# Nanobody design against a CBS domain-containing protein

The target is a CBS domain-containing protein from Gammaproteobacteria: MQVKEVMTKQPEYLNDDVTIREVANAMRDNGTGFEPLTDGTKVTGVITDRDIAVRAVAEGKSPDDKASSVATGKVLYTFEDESIDDVIQNMANEQVQRLLVLNNAEDKDLVGIVTLGDIADHCKDDELAKKVVSAARHYH

The starting nanobody, numbered sequentially along its chain: QLQLVESGGGLVQAGGSMRLSCAASGTIYYLVVGWHRQAPGKQRELVAKIVPSHISYDDSVKGRFTISRDNTKNTVYLQMNSLKVEDTAVYYCAAMYLFDEDYDYWGQGTQVTVSS

Computed backbone of the complex, before any changes:
């Protein structure tokens, strides 16, 4: 089973030249705490509500400053053709529950988002279900 | 900071084989990990890289070198077969975030010498 079979397609994202205010508005309007930043379809970074609180508000940055100035380039990702078993192992090892899904390393086009919940929703056997539970428990 | 330590280099006769290891002090799953080499008087060049399961090789080593990783040991390997004198170089393990322009983390290097 590959990532593209369980991922959420057509993910929401913002152009990487948006302001911190525009990101915060998108988070409010979409009910999210996480926004990919892109140049066209290519991912250039990610910004979270924690990034805004810790690296913008706490440091006295203006909401009119570029979001890229507080975004992280430490993007957590996988590729759409990767095995779900490998993704679960990575989620457990890295204590993460959400990854961006890219088409490949060269183009870096954002094609989806995969969560541990997405994998759980497609669980059809006991062995995969045990891996999902194990990954969820290791986040503490 | 992530630390990378290469091992496995040494002297080998042409036509021989050698396996290099790159042990990381932390997770490398989200990183582009590459083996680079620098021969005397030449610029450093990328030989092979691995990005989760996606692999690429320089044309000069295709079919002779194999890169692999063991995520449970945070280790990347370079299996070098059919070695040639031209493969003589210092081999460096390096890593970068996928979206960075340059490798951020470098090992100290391990010498590979191929004698005729």
């Amino acid at each position: 089973m590959q990532v593209k079979e369980v991922m959420t397609k057509q993910p929401e994202y913002l152009n990487d030249d948006v302001t911190i205010r525009e990101v915060a508005n998108a988070m409010r309007d979409n009910g999210t705490g996480f926004e990919p930043l892109t140049d066209g379809t290519k991912v250039t970074g990610v910004i979270t509500d924690r990034d805004i609180a810790v690296r913008a508000v706490a440091e006295g940055k203006s909401p009119d400053d570029k979001a890229s100035s507080v975004a992280t380039g430490k993007v957590l990702y996988t590729f759409e053709d990767e095995s779900i078993d490998d993704v679960i192992q990575n989620m457990a090892n890295e204590q993460v529950q959400r990854l961006l899904v890219l088409n490949n390393a060269e183009d870096k086009d954002l094609v989806g988002i995969v969560t541990l919940g997405d994998i759980a929703d497609h669980c059809k056997d006991d062995e995969l279900a045990k891996k999902v539970v194990s990954a969820a428990r290791h986040y503490h | 900071q992530l630390q990378l330590v290469e091992s496995g280099g040494g002297l080998v006769q042409a036509g021989g084989s050698m396996r290099l290891s790159c042990a990381a002090s932390g997770t490398i799953y989200y990183l582009v990990v590459g083996w680079h080499r620098q021969a005397p008087g030449k610029q450093r060049e990328l030989v092979a890289k691995i990005v989760p399961s996606h692999i690429s090789y320089d044309d000069s080593v295709k079919g002779r070198f194999t890169i692999s990783r063991d995520n449970t040991k945070n280790t990347v390997y370079l299996q070098m077969n059919s070695l040639k004198v031209e493969d003589t170089a210092v081999y460096y393990c390096a890593a970068m975030y996928l979206f960075d322009e340059d490798y951020d983390y470098w090992g100290q290097g391990t010498q590979v010498t191929v004698s005729s």

All structures and binding outcomes here are computed predictions, not measurements.

1. What does L98->M, in the binder's CDR3, do to the starting design? Result: It is predicted to diminish binding sharply. Binder L98 rests against target Y77, A105 and K108, whereas with methionine the nanobody cannot be placed reliably on the target. The site may prefer compact, branched leucine to a longer, more flexible chain. The starting design remains the reference, the best so far, on which each new design is built and against which it is judged.

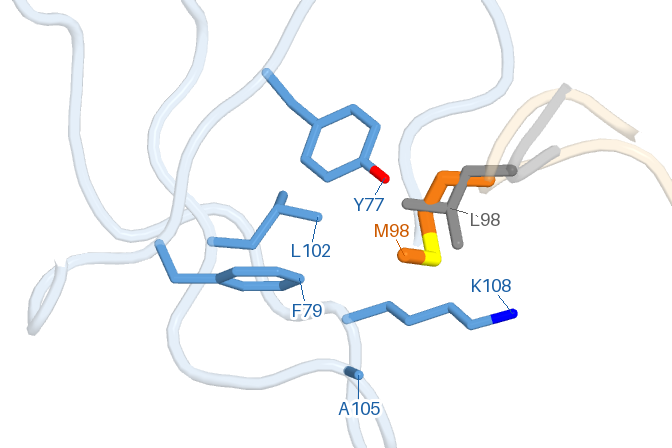
Binder L98->M with target Y77, F79, L102, A105 and K108, showing the old side chain in gray, the new one in orange and the target's residues in blue. In every panel, a dashed line is a polar contact in that particular model; the text counts only contacts that most of the models share.

2. How does P52->L, in CDR2, compare with the reference? Result: This swap is predicted to boost binding. Proline touches target Y77 and F79; leucine keeps both and also reaches T78 and E82. Elsewhere, binder L98 gains target F79, while binder T27 loses its hold on target E94. The larger nonpolar side chain probably covers this aromatic stretch of strand more fully. The design with L52 becomes the reference.

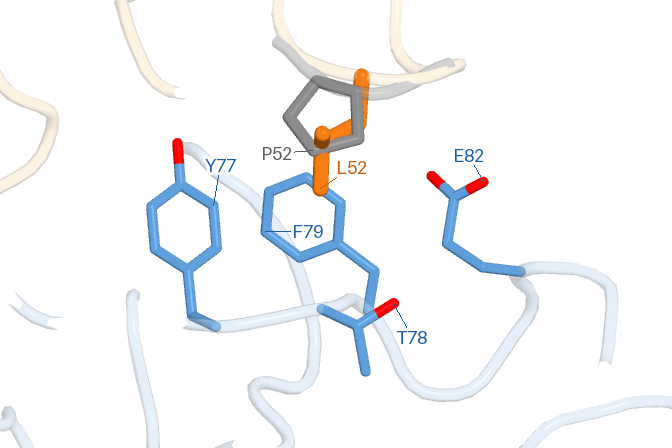
Binder P52->L with target Y77, T78, F79 and E82.

3. What follows from Y30->T + K49->R + S53->D + F99->W, spread over all three CDRs? Result: The combination is predicted to be harmful. Binder T30 keeps the backbone hydrogen bond to target Y77 but gives up tyrosine's packing against L76, Y77, N90 and E94. Binder D53 brings a negative charge beside target E82, where serine offers a side-chain hydrogen bond. These costs may outweigh what binder W99 adds, namely contact with target Y77 and a hydrogen bond to the V43 backbone. Binder R49 simply preserves the salt bridge to target E106. The reference stays.

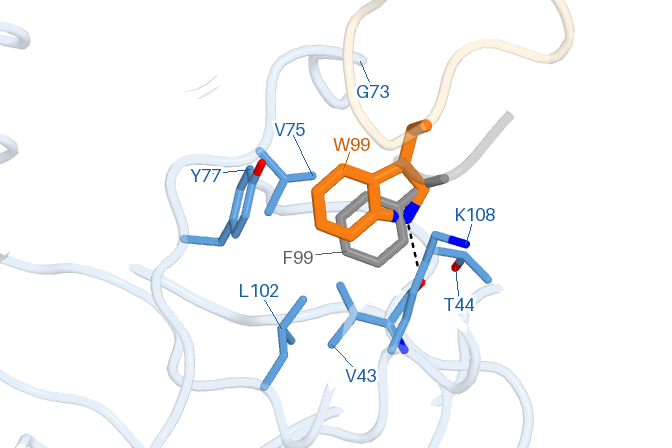
Binder F99->W with target V43, T44, G73, V75, Y77, L102 and K108.

4. How does the binder fare with Y30->L + S53->V + H54->P + F99->R? Result: These swaps are predicted to be very harmful, and none is kept. No dependable bound arrangement emerges, so only the old contacts offer clues. Valine lacks the hydroxyl that binder S53 offers target E82, and proline cannot reproduce the hydrogen bond from binder H54 to target D81. Arginine puts a charge where binder F99 meets the nonpolar target residues V43, V75 and L102. Any of these could contribute.

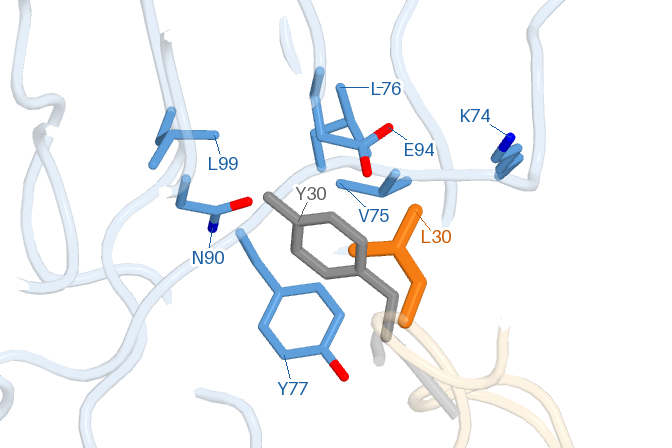
Binder Y30->L, laid onto the earlier design's pose, with target K74, V75, L76, Y77, N90, E94 and L99.

5. What is the effect of Y30->M + L52->Y + S53->Y + F99->I? Result: The set is predicted to diminish binding greatly, so the reference stands. The nanobody's position on the target becomes uncertain. Binder positions 30 and 99 lose the rings that lie against target L76 and V43, respectively, while bulky rings enter CDR2 beside target E82. Lost packing and new crowding are both plausible causes, but they cannot be separated here.

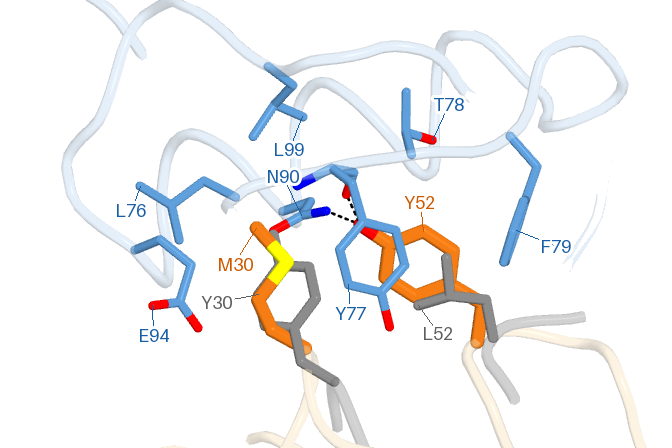
Binder L52->Y + Y30->M with target L76, Y77, T78, F79, N90, E94 and L99.

6. What happens with Y30->F, in CDR1? Result: Removing the hydroxyl is predicted to be helpful. The ring still lies against target L76, Y77 and E94, and the backbone hydrogen bond to Y77 persists, but contact shifts from the target's polar N90 to its nonpolar L99. Binder T27 regains its hydrogen bond and packing with target E94, which binder Y29 now touches too. A purely hydrophobic ring seems to settle better here. F30 joins L52 in the reference.

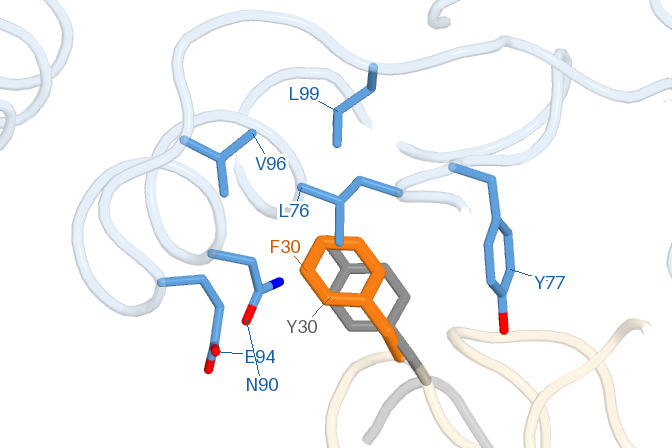
Binder Y30->F with target L76, Y77, N90, E94, V96 and L99.

7. Where does F30->I + L31->V + S53->G + F99->Y leave the design? Result: Together they are predicted to be strongly harmful. Binder I30 picks up target K74 but no longer reaches E94 or L99. Binder G53 retains only the backbone hydrogen bond to target E82, and binder Y99 loses target V75. Binder T27, L52 and Y97 also shed contacts, which suggests a general loosening that cannot be assigned to one swap. The reference is unchanged.

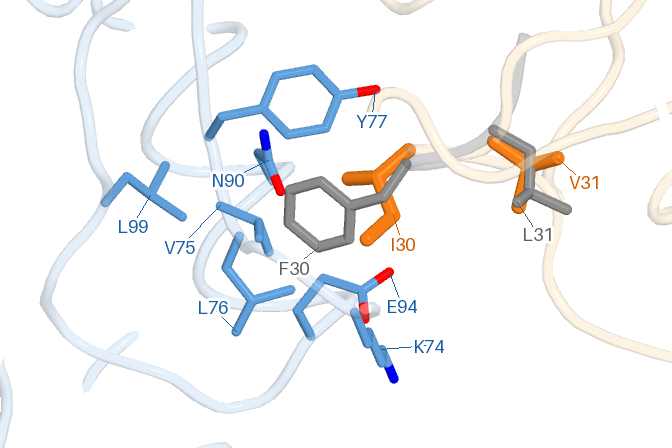
Binder F30->I + L31->V with target K74, V75, L76, Y77, N90, E94 and L99.

8. How does H54->K, in CDR2, affect the design? Result: It is predicted to be harmless, with no clear gain. Histidine touches target F79, D81 and N104 and hydrogen-bonds to D81. Lysine stays against F79 and forms salt bridges with target D81 and E82, while binder T27 loses its packing against target E94. The positive charge suits this acidic loop, but the new pairing may only offset what is lost. The reference keeps H54.

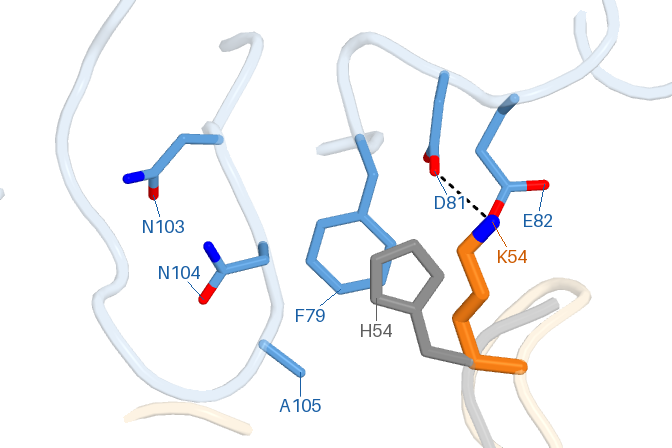
Binder H54->K with target F79, D81, E82, N103, N104 and A105.

9. What does D102->E, in CDR3, do? Result: Predicted binding stays about the same. Neither aspartate nor glutamate at this binder position has a lasting contact with the target, so a slightly longer side chain of the same charge presumably has little to act on. The reference stays as it is.

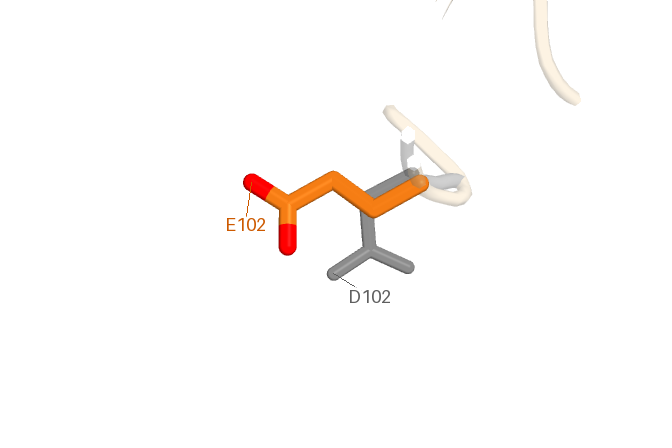
Binder D102->E, with no target residue near enough to draw.

10. What happens when L52->P is made in the CDR2 of the current reference? Result: The reversal is predicted to diminish binding. Proline holds on to target Y77 and F79 but gives up T78 and E82, and binder Y29 loses target E94. This mirrors design 2 and suggests that leucine's extra reach matters with either tyrosine or phenylalanine at binder position 30. L52 is retained.

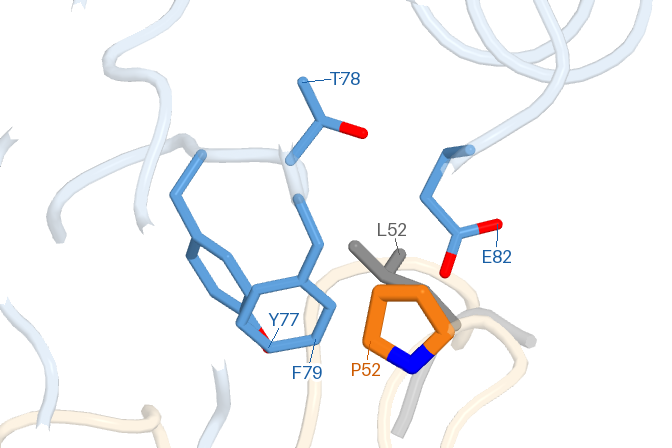
Binder L52->P with target Y77, T78, F79 and E82.

11. How does L31->I, in CDR1, compare? Result: This swap is predicted to be harmful and is not carried forward. Leucine and isoleucine both merely graze target Y77, so their direct contacts do not explain the outcome. Binder T27 does lose its packing against target E94, but that also happens without penalty in design 8. Branching closer to the backbone may disturb the shape of the loop.

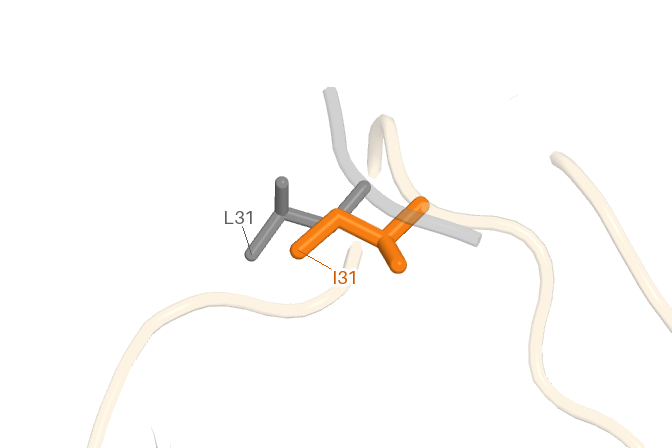
Binder L31->I, with no target residue near enough to draw.

12. What comes of H54->K + S56->D + Y97->D + D102->E, in CDR2 and CDR3? Result: The combination is predicted to boost binding. Binder K54 again forms salt bridges with target D81 and E82, and binder F99 gains target Y77. On the other hand, binder D97 only brushes target K74, against which tyrosine rests, and binder D56 sits near the like charge of target E106. The contacts do not fully explain the gain. K54 and E102 are each neutral alone, so it may come from D56, D97 or the swaps acting together. All four enter the reference.

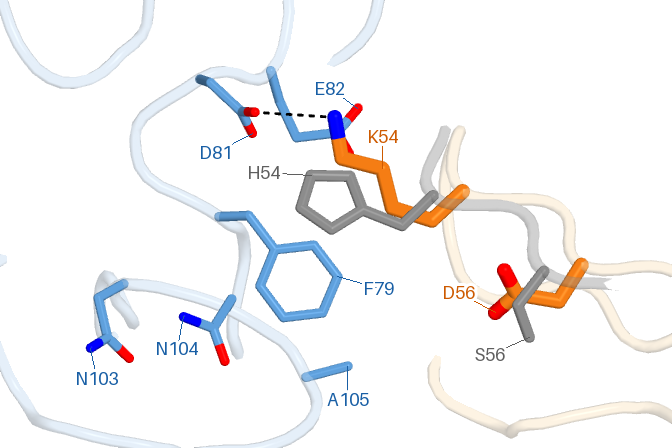
Binder H54->K + S56->D with target F79, D81, E82, N103, N104 and A105.

13. What is the effect of I55->T, in CDR2? Result: The swap is predicted to be harmless but no improvement. Neither side chain engages the target consistently. Binder D56 is no longer close to target E106, and the lack of benefit hints that this like-charge pairing costs little. The reference keeps I55.

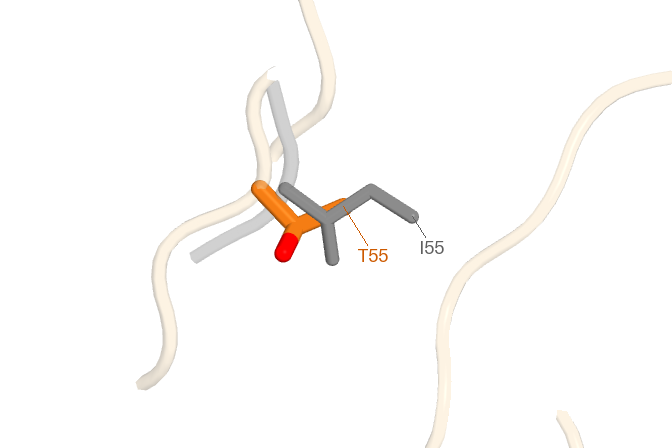
Binder I55->T, with no target residue near enough to draw.

14. How does the binder fare with Y29->T + L31->S + L52->R + S53->R, in CDR1 and CDR2? Result: These swaps are predicted to diminish binding. New polar contacts do form: binder T29 hydrogen-bonds to target E94, and binder R52 pairs with target E82 and hydrogen-bonds to N90 and the Y77 backbone. However, binder R53 abandons serine's hydrogen bonds to target E82 for a salt bridge with D86. Binder K54 also loses target E82, and binder V51 loses target Y77. The added bonds may not repay the disruption of CDR2's existing fit. The reference stands.

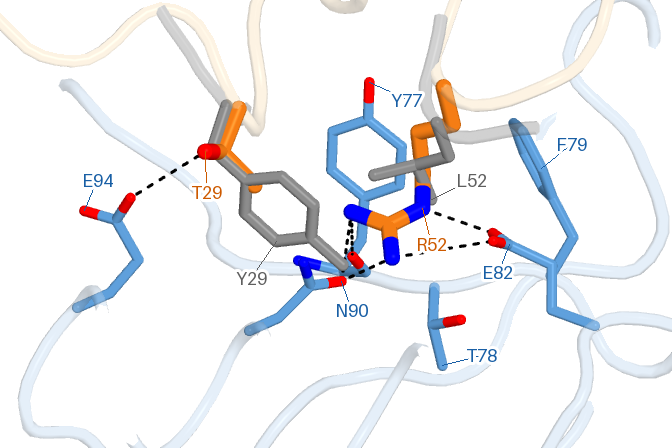
Binder L52->R + Y29->T with target Y77, T78, F79, E82, N90 and E94.

15. What follows from F30->G + D97->N + L98->F + E101->D, in CDR1 and CDR3? Result: The set is predicted to be harmful and is dropped. Binder G30 keeps the backbone hydrogen bond to target Y77 but has no side chain to set against L76, Y77, E94 and L99. Binder V51 and L52 lose contacts too. Binder F98 adds target L102 and a backbone hydrogen bond to K108, and binder Y29 makes new contacts around target L76. These gains apparently fall short, with the missing ring at position 30 a likely but unisolated cause.

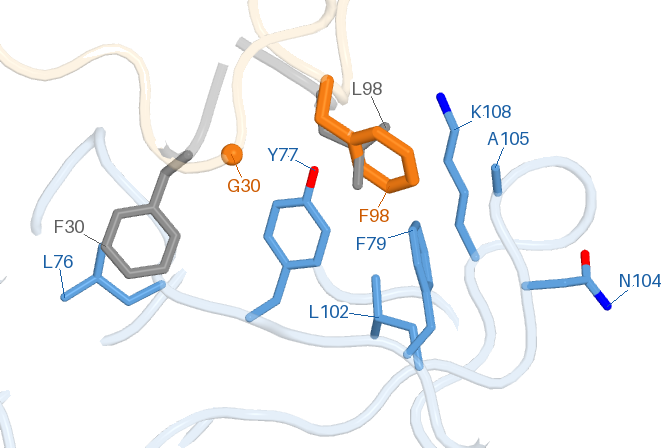
Binder L98->F + F30->G with target L76, Y77, F79, L102, N104, A105 and K108.

16. What does Y103->W, in CDR3, do? Result: It is predicted to be neutral. Neither ring stays in touch with the target, so the larger aromatic surface probably adds nothing to the interface. The reference retains Y103.

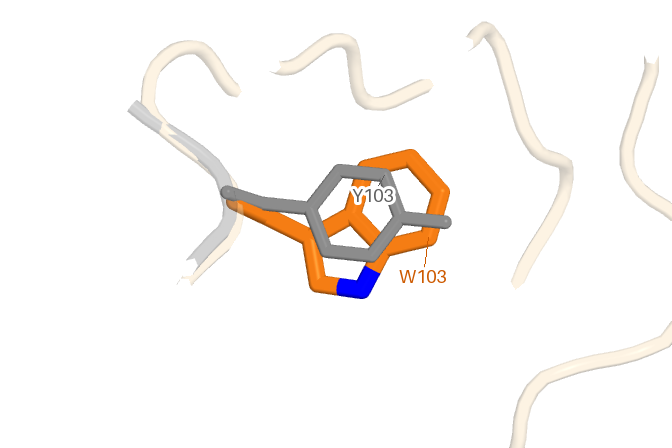
Binder Y103->W, with no target residue near enough to draw.

17. How does F30->N + L52->P + K54->R + D104->E, across all three CDRs, compare? Result: This combination is predicted to diminish binding severely. Binder N30 adds hydrogen bonds to target N90 and the Y77 backbone but loses L76, E94 and L99. Binder P52 again gives up target T78 and E82, and binder R54 pairs with target D81 but not E82. Binder position 104 remains outside the interface. Proline is unfavorable alone in design 10, and a polar residue at position 30 plausibly adds to the cost. The reference stays.

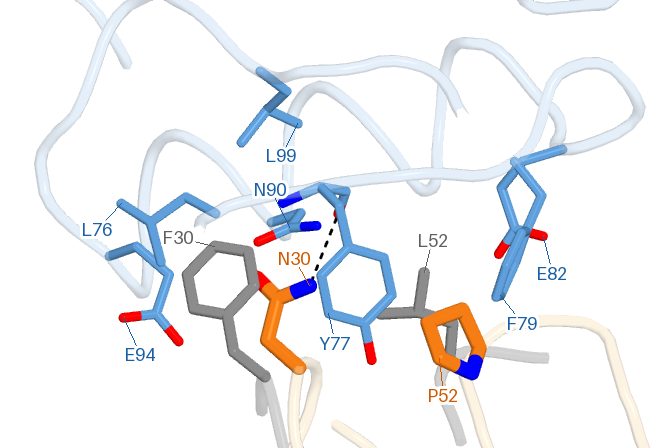
Binder F30->N + L52->P with target L76, Y77, F79, E82, N90, E94 and L99.

The best overall is design 12, which differs from the start by Y30->F + P52->L + H54->K + S56->D + Y97->D + D102->E. Together these swaps are predicted to boost binding greatly, and the interface is modelled with confidence.

Its sequence is: QLQLVESGGGLVQAGGSMRLSCAASGTIYFLVVGWHRQAPGKQRELVAKIVLSKIDYDDSVKGRFTISRDNTKNTVYLQMNSLKVEDTAVYYCAAMDLFDEEYDYWGQGTQVTVSS

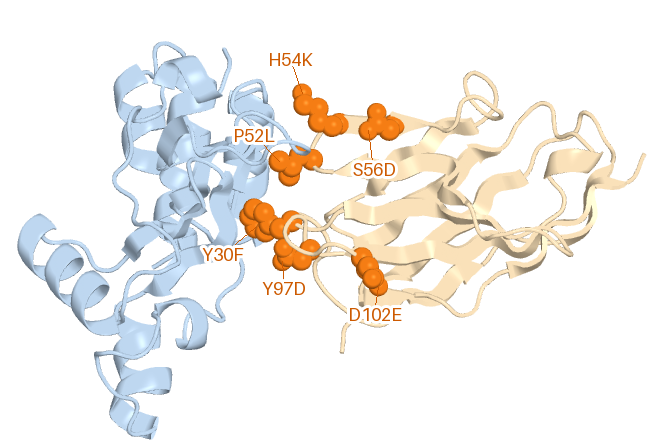
The whole final complex, with the target in pale blue, the binder in pale orange and the side chains that differ from the start as orange spheres.

The predictions favor a binder that surrounds the target's Y77 to F79 strand with hydrophobic side chains. The clearest preferences, each backed by a single swap, are phenylalanine over tyrosine at binder position 30, leucine over proline at 52 and leucine over methionine at 98. Binder V51 and F99 complete this cover, with F99 extending to target V43, V75 and L102. Around it, the favored design has small hydrogen-bonding residues, binder S53 for target E82 and binder T27 for target E94. Either histidine or lysine at binder position 54 suits the acidic loop at target D81.

The predictions also argue against isoleucine at binder position 31, despite its minimal contact. Designs that remove the ring at 30, or replace S53 or F99, all fare worse, although those swaps only appear in combinations. Extra hydrogen bonds and salt bridges are not favored when they come at the expense of existing packing, and single swaps at the non-contacting binder positions 55, 102 and 103 make little predicted difference.